# Changing a minibinder against an archaeal 2Fe-2S domain protein

The target is a 2Fe-2S iron-sulfur cluster binding domain-containing protein from a Desulfurococcaceae archaeon.

Target sequence: MVRVYVDGVEVDVPKGSTVLEAVAKAEREVPTLCYLGGVFSEATCRVCVVKAGGRVVPACAYPVSEGLKVVTEDEELARLRRISLELILASHRVSCWNCFAKSSCRLLGVARRLGVEGLPVCSECPLYGSSCLVARGEPCLGALTVAGCGATCPRSGSPCVGCRGYVSSERVWGEAVANHYRRYLKSLEDLRTAVEFFWTYLPPNLRRYLGGGP

Starting binder sequence: MLLLKLLLRILKLLLKKLHKIMMEIMMNNDDDDDDEDGEEFLRRHKMAMAMYKIYKKLKKMEKKIEKKMKK

Predicted structure:
Amino acid sequence: MVRVYVDGVEVDVPKGSTVLEAVAKAEREVPTLCYLGGVFSEATCRVCVVKAGGRVVPACAYPVSEGLKVVTEDEELARLRRISLELILASHRVSCWNCFAKSSCRLLGVARRLGVEGLPVCSECPLYGSSCLVARGEPCLGALTVAGCGATCPRSGSPCVGCRGYVSSERVWGEAVANHYRRYLKSLEDLRTAVEFFWTYLPPNLRRYLGGGP
Amino acid sequence: MLLLKLLLRILKLLLKKLHKIMMEIMMNNDDDDDDEDGEEFLRRHKMAMAMYKIYKKLKKMEKKIEKKMKK
């Protein structure tokens, strides 16, 4: 057994344990993305960072040592985790409107825990694919609207009206228009009308994805 | 010709008023904090969707009249 101090709490873990296992035994939580307990650990996403012996390390892969002192939360760690997740999201092709794995998505769960913004309402919506309101021909704005409301309107069978404001990512707009709206809507006219009616301002670089003139 | 111009002017005024009313409905609770009742929010959403459907129909009529006036 190896003695570890997690946020000042003493725990004993077997020799060869990871810092993440010691954190769990101390009944503390650290976000993980590329770790599946007992199956694999990649340590490549760096969302699970902690301070061990004064150094920032990935908890999922860093081995414990006798008397190791672990800090699980401070302002620097929170910032590092958020930056790491934002980098992952920058390379991720958002398709929550058609993602069957959405209800069990660890990426979404970590994003919510860390307060990372910019995901569409569809990330919180239980509807996807053929069950989506857009698949029924309705110009739901959920794919273009910032998440945070829990997708209240689509859950009730009503299209999102964009009350939380537009997502600013051109990548999300491109994916949503090309792979969701154009797939199910006969034309973008109804979507353009909804955007015009519900939003007072939409910058020109985003409006171009709707195919409209000035 | 005078009739089409009058209809277009009336439609433009209706579209502007409808949008203004919708914005007032969504903005009148800006003074409220986080306490808004979920049922009240859904009622406002239902009203906004109804107004959007009317707006869409009027917008299509406006386009048809504008097309006729260009001939």
């Amino acid at each position: 057994m190896v003695r570890v101090y997690v946020d000042g709490v003493e725990v004993d873990v077997p020799k060869g344990s990871t810092v993440l296992e010691a954190v769990a035994k101390a009944e503390r939580e650290v976000p993980t993305l590329c770790y599946l307990g007992g199956v694999f650990s990649e340590a490549t996403c760096r969302v699970c960072v902690v301070k061990a012996g004064g150094r920032v390390v990935p908890a999922c892969a860093y081995p414990v040592s006798e008397g190791l002192k672990v800090v699980t939360e401070d302002e620097e760690l929170a910032r590092l985790r958020r930056i790491s997740l934002e980098l992952i999201l920058a390379s991720h092709r958002v398709s929550c409107w058609n993602c069957f794995a959405k209800s069990s998505c660890r990426l979404l769960g970590v994003a919510r825990r860390l307060g990372v913004e910019g995901l569409p309402v569809c990330s919180e919506c239980p509807l996807y694919g053929s069950s989506c309101l857009v698949a029924r021909g309705e110009p739901c704005l959920g794919a273009l609207t910032v998440a945070g409301c829990g997708a209240t309107c689509p859950r009730s069978g009503s299209p999102c009206v964009g009350c939380r404001g537009y997502v600013s990512s051109e990548r999300v707009w491109g994916e949503a228009v090309a792979n969701h709206y154009r797939r199910y809507l006969k034309s973008l006219e109804d979507l353009r009308t909804a955007v015009e009616f519900f939003w007072t301002y939409l910058p020109p670089n985003l409006r171009r994805y709707l195919g409209g003139g000035p | 010709m005078l009739l089409l111009k009058l209809l277009l002017r009336i439609l433009k005024l209706l579209l502007k008023k409808l949008h203004k009313i919708m914005m007032e409905i969504m903005m009148n609770n800006d003074d409220d904090d986080d306490d808004e009742d979920g049922e009240e929010f859904l009622r406002r959403h239902k009203m906004a969707m109804a107004m959007y459907k009317i707006y869409k129909k009027l917008k299509k009529m406006e386009k048809k009249i504008e097309k006729k006036m260009k001939k």

All structures and effects on binding described here are computed by a model, not measured.

## M23T and Y52M

What happens when the binder takes M23T in helix 1 and Y52M in helix 2? Predicted affinity falls. Y52 lies against the target's P139, T193, A194, F197 and F198 and hydrogen-bonds to the backbone of D190, whereas methionine keeps only the phenylalanines. M23 merely grazed the target's T200, so losing the tyrosine is the likelier cause, though neither change is tested alone.

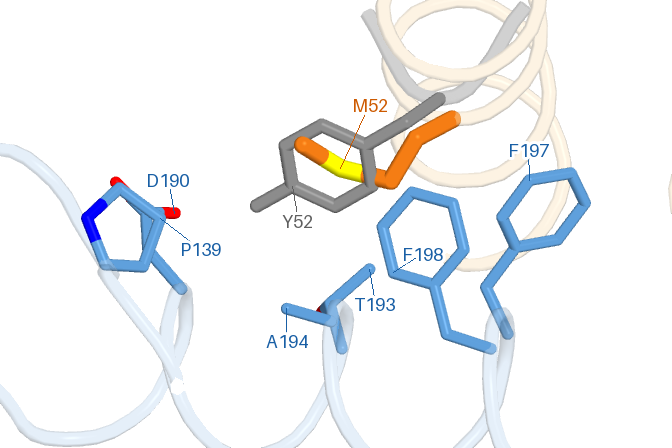
Y52M beside target P139, D190, T193, A194, F197 and F198, with the old side chain gray, the new one orange and the target's residues blue. Throughout, dashed lines are the polar contacts of just the one model drawn; the discussion ignores those that don't recur across predictions.

## L42I

Does L42I, in helix 2, make a difference? It is predicted to be neutral. Leucine brushes the target's T152 and S156, and its isomer brushes only S156, so little seems to be at stake. The starting design remains the running best.

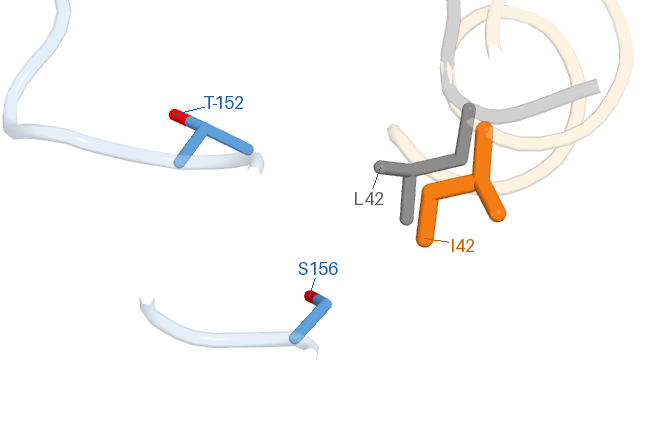
L42I with target T152 and S156.

## M22I, M23L, L42Y and Y52M

How do M22I and M23L in helix 1 combine with L42Y and Y52M in helix 2? Predicted affinity falls steeply. The model cannot place this mutant reliably, so its contacts are unknown. The original M22 and Y52 both cover the target's F197 and F198, and disturbing that hydrophobic patch from both helices may be too much.

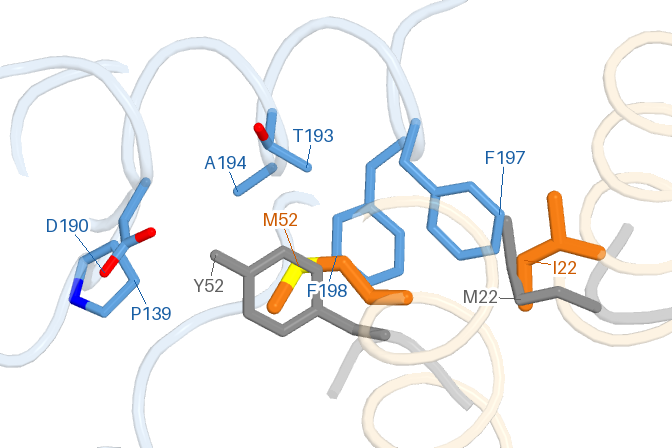
Y52M and M22I with target P139, D190, T193, A194, F197 and F198.

## F41I

What does F41I do in helix 2? The modelled interaction holds about level. The phenylalanine rests against the target's C153 and C163, while isoleucine makes no lasting contact, which suggests that the ring contributes little.

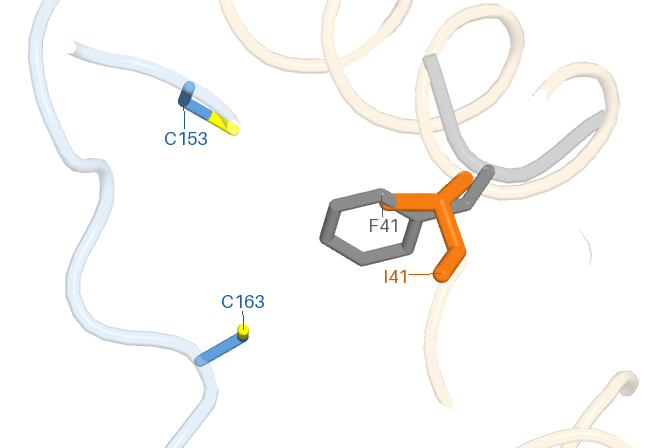
F41I with target C153 and C163.

## A48I and K56I

What follows from two isoleucines in helix 2, A48I and K56I? The pair is predicted to be deleterious. I48 reaches the target's F198, but the binder's M49 loses that residue and M51 loses F197, so the added bulk may only displace its neighbors. I56, being uncharged, also gives up lysine's salt bridge to the target's D190. Either change could be responsible.

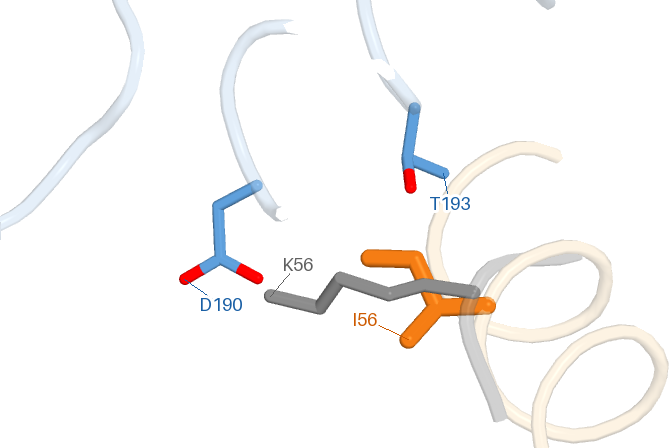
K56I with target D190 and T193.

## H45N

How does H45N fare in helix 2? Predicted affinity rises, and this mutant becomes the running best. Asparagine keeps histidine's contact with the target's C153 and its hydrogen bond to the backbone of P159, while giving up close packing with S158 and V161. The binder's L18 now meets F197, and L42 meets S156. A smaller polar side chain may let the helices settle closer without sacrificing the hydrogen bond.

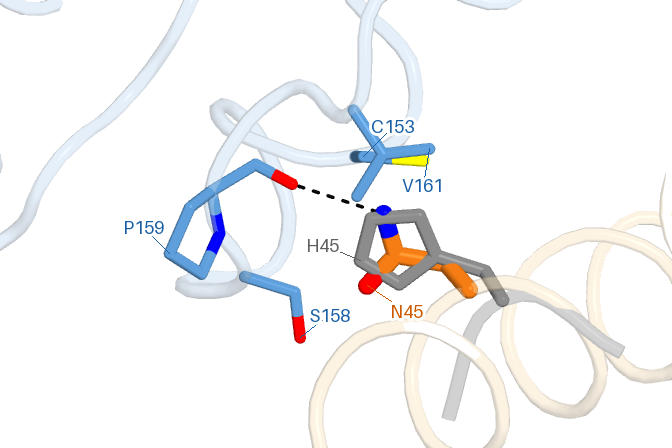
H45N with target C153, S158, P159 and V161.

## Y55F

Does removing a hydroxyl with Y55F, in helix 2, matter? Predicted affinity is essentially unchanged, and the change is not kept. Both rings lie against the target's T193 and F197, and phenylalanine also touches E196. The hydroxyl appears dispensable.

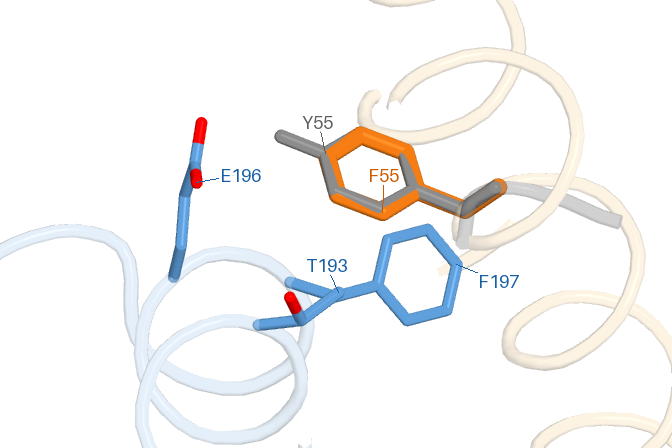
Y55F with target T193, E196 and F197.

## H19K and Y55F

What if Y55F comes with H19K in helix 1? The modelled interaction gets stronger, and both changes enter the running best. Histidine hydrogen-bonded to the backbone of the target's F197. Lysine still lies along F197 but bonds to the backbone of E196 and W199, while the binder's M23 gains W199 and T200.

Since Y55F alone was predicted to be neutral, H19K probably supplies the gain. Its long, flexible chain can carry an amino group to backbone carbonyls near the end of a target helix.

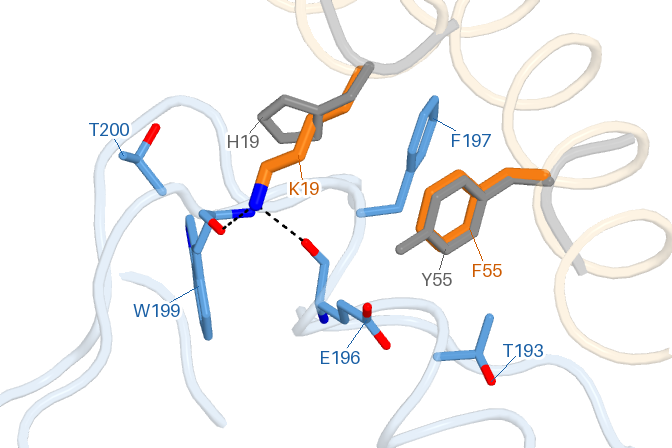
H19K and Y55F with target T193, E196, F197, W199 and T200.

## L18N, M26L, M49T and F55M

What comes of L18N and M26L in helix 1, together with M49T and F55M in helix 2? The set is predicted to be strongly deleterious. N18 loses the target's F197, and T49 only skims V161, where methionine covered P159, V161 and F198. M55 retains just F197, and the binder's K19 trades its E196 and W199 bonds for one to F197. Although L26 gains the target's C163, the broad loss of hydrophobic contact probably outweighs it.

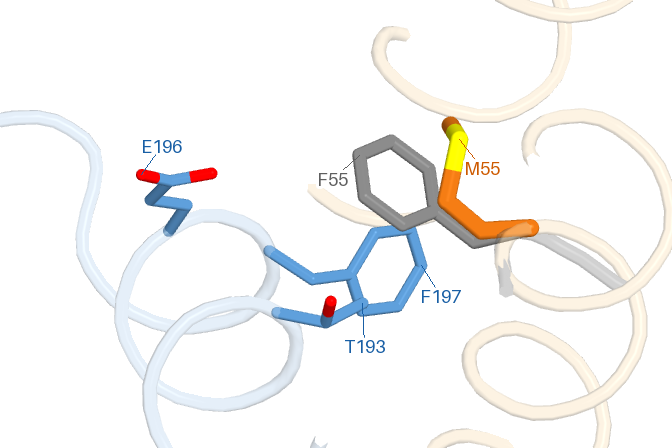
F55M with target T193, E196 and F197.

## L18A, K46Q, A48F and K56R

How does the binder respond to L18A in helix 1 with K46Q, A48F and K56R in helix 2? Predicted affinity drops. A18 nearly loses the target's F197, while F48 gains V161 and F198. Q46 stays marginal beside S158, and R56 preserves the salt bridge to D190. The contacts single out no cause, but shrinking residue 18 or crowding position 48 is plausible.

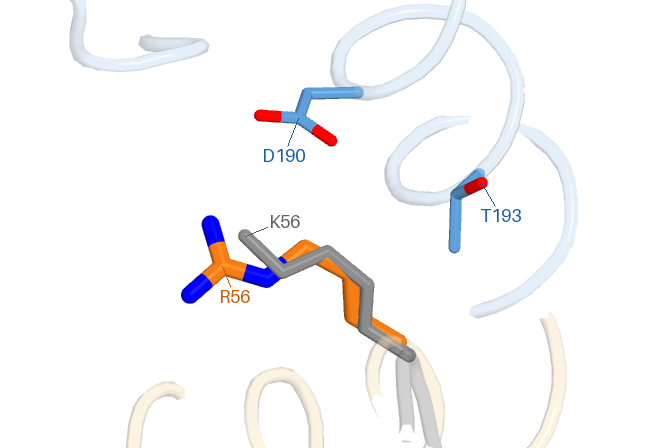
K56R with target D190 and T193.

## M22A, F41L, F55Q and K59N

What about M22A in helix 1 with F41L, F55Q and K59N in helix 2? The modelled interaction gets weaker. A22 no longer reaches the target's F198, L41 keeps only T152, and Q55 keeps only F197. Short, neutral N59 cannot replace lysine's salt bridge to E196. The earlier F41I result suggests that position 41 matters least among these.

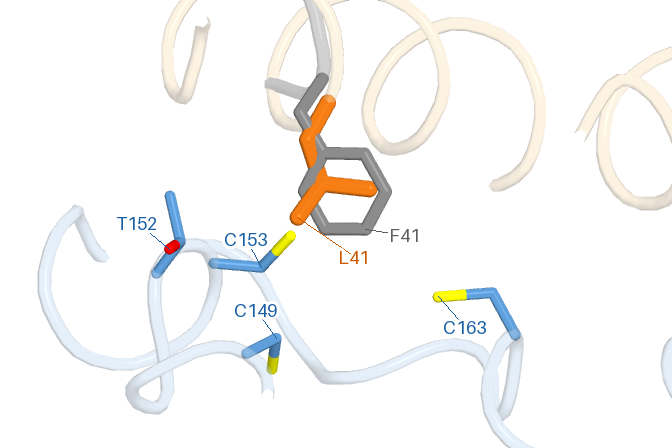
F41L with target C149, T152, C153 and C163.

## G38E

Does adding a side chain with G38E, in helix 2, have an effect? It is predicted to be neutral and is not retained. Glutamate leans on the target's T152, which glycine scarcely reached, but it forms no salt bridge and the extra contact seems to be worth little.

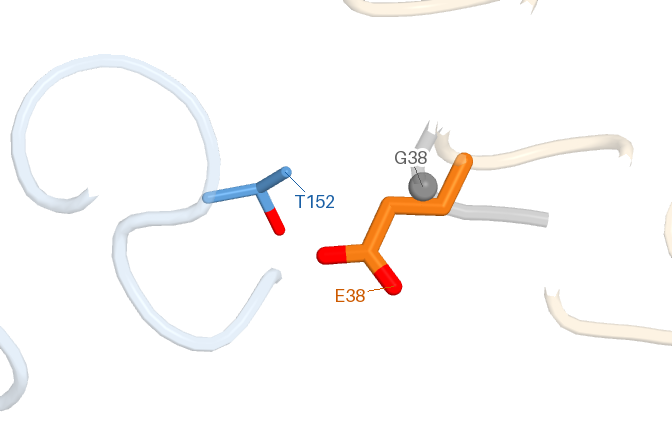
G38E with target T152.

## F55V and K59M

Where do F55V and K59M, both in helix 2, lead? Predicted affinity falls sharply. Valine keeps the target's F197 but loses T193 and E196. Methionine touches T193 but lacks the charge to pair with E196. In helix 1, the binder's L18 and M23 also lose contacts. The ring and the charge may both help seat the binder, though this mutant cannot separate them.

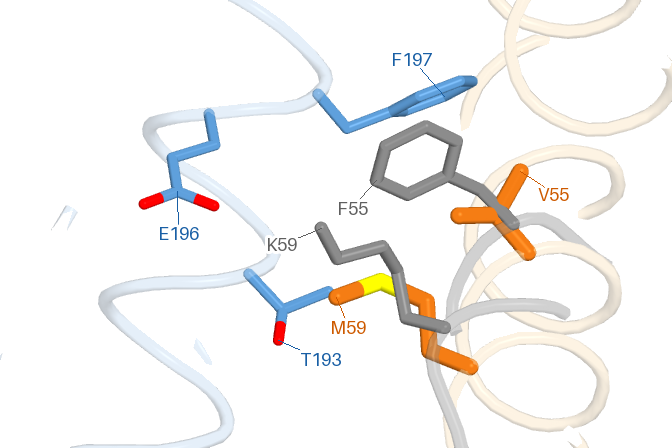
F55V and K59M with target T193, E196 and F197.

## F41H, M51L, K56R and K63R

What do F41H, M51L, K56R and K63R do together along helix 2? They are predicted to be beneficial, and all four join the running best. H41 only skirts the target's T152, C153 and C163, where phenylalanine sat snugly, and L51 keeps methionine's contact with F197. R56 maintains the salt bridge to D190. R63 maintains the one to E189, rests against that residue and adds a hydrogen bond to T193.

Arginine's broad charged group can serve several partners, so R63 is a plausible contributor, though no change is isolated. The predicted gain comes despite the binder's L18 and M23 losing contacts, suggesting that those are not essential.

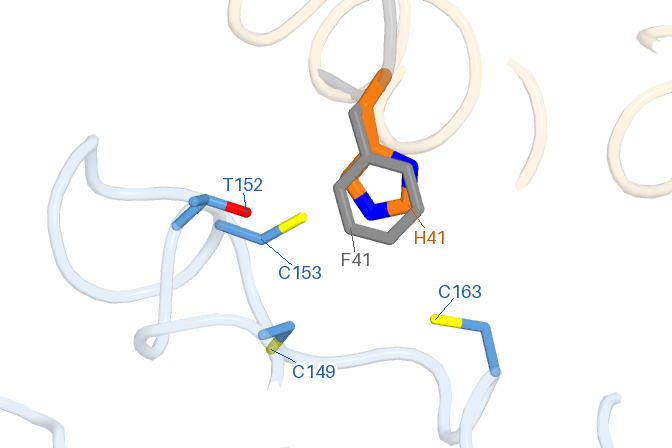
F41H with target C149, T152, C153 and C163.

## N45Y

How does N45Y play out in helix 2? The modelled interaction weakens. Tyrosine keeps the bond to the backbone of the target's P159 and lies against C153, S158 and V161, but loses the hydrogen bond that asparagine makes to S158 in the running best. The binder's L42 loses S156, and M49 loses P159 and V161. As with histidine, a ring here seems to hold neighboring residues away from the target.

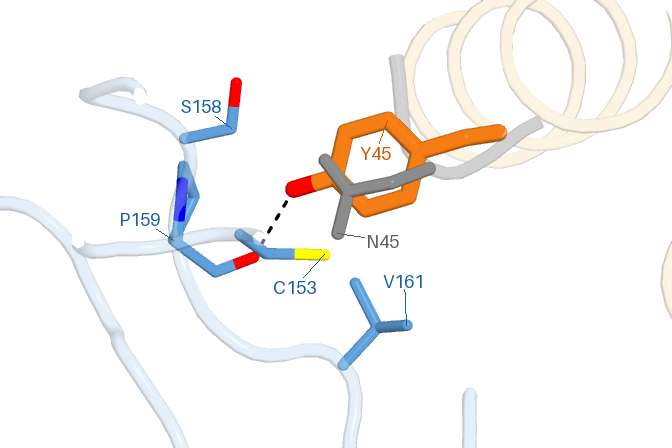
N45Y with target C153, S158, P159 and V161.

## G38E and K60R

What results from pairing G38E with K60R in helix 2? Predicted affinity stays about the same, so neither is kept. E38 again meets the target's T152, and R60 forms a salt bridge to D190, which lysine hardly reached. The binder's R56 already pairs with D190, so another positive partner may be redundant.

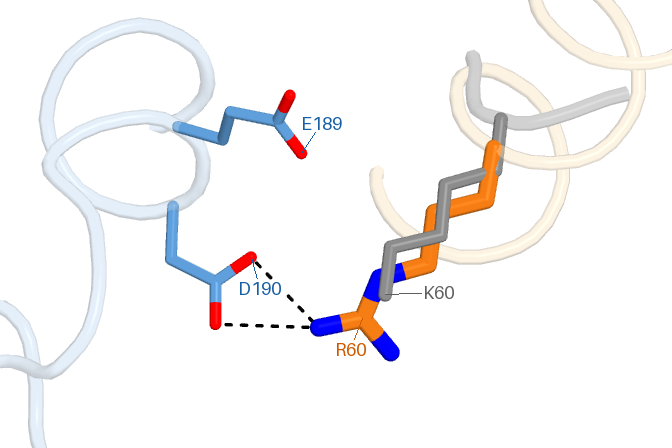
K60R with target E189 and D190.

## L18F, H41Y, N45F and K59H

How does L18F in helix 1 work with H41Y, N45F and K59H in helix 2? The modelled interaction gets much weaker. No dependable binding arrangement emerges, so any explanation rests on the old contacts. L18 and H41 were peripheral, but phenylalanine cannot reproduce N45's side-chain hydrogen bonding at the target's S158 and P159. Histidine, short and mostly uncharged, is also a poor substitute for K59 opposite the target's E196.

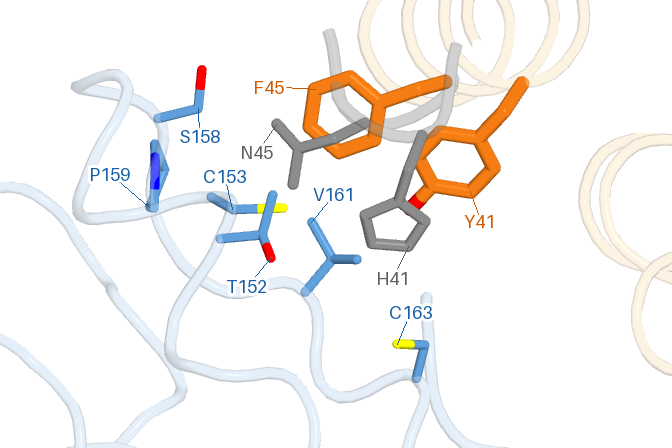
N45F and H41Y with target T152, C153, S158, P159, V161 and C163.

## The resulting design

The best design overall carries H19K, F41H, H45N, M51L, Y55F, K56R and K63R. Its interface is modelled with confidence, and its predicted affinity is far above that of the starting design.

Final binder sequence: MLLLKLLLRILKLLLKKLKKIMMEIMMNNDDDDDDEDGEEHLRRNKMAMALYKIFRKLKKMERKIEKKMKK

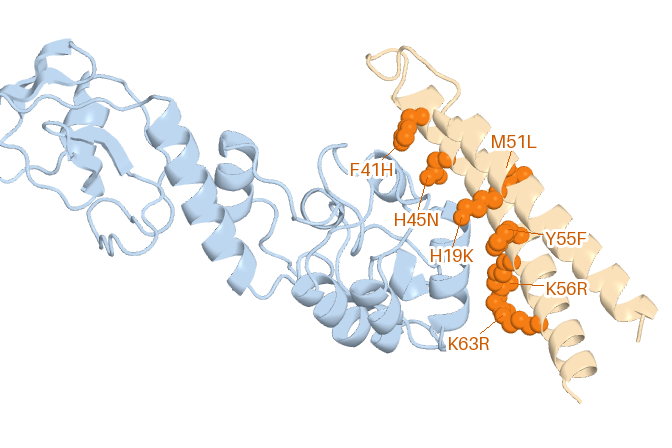
The whole final complex, with the target pale blue, the binder pale orange and the side chains that differ from the start as orange spheres.

## What this target wants from a binder

The predictions favor hydrophobic cover for the target's F197 and F198, supplied by the binder's M22, M49, L51, Y52 and an aromatic ring at 55, either phenylalanine or tyrosine. Around that core, they favor lysine at 19 to reach the backbone of the target's E196 and W199, and a compact asparagine at 45 to hydrogen-bond with S158 and P159. Long, positive side chains at binder positions 56, 59 and 63 suit the target's acidic D190, E196 and E189, respectively.

The predictions disfavor a ring at binder position 45. They also disfavor mutants that shrink the core, enlarge A48 or remove the charge at 56 or 59, although that evidence comes from combined changes. Binder positions 38, 41, 42 and 60 tolerate some variation, and added contact at 38 or 60 brings no predicted gain.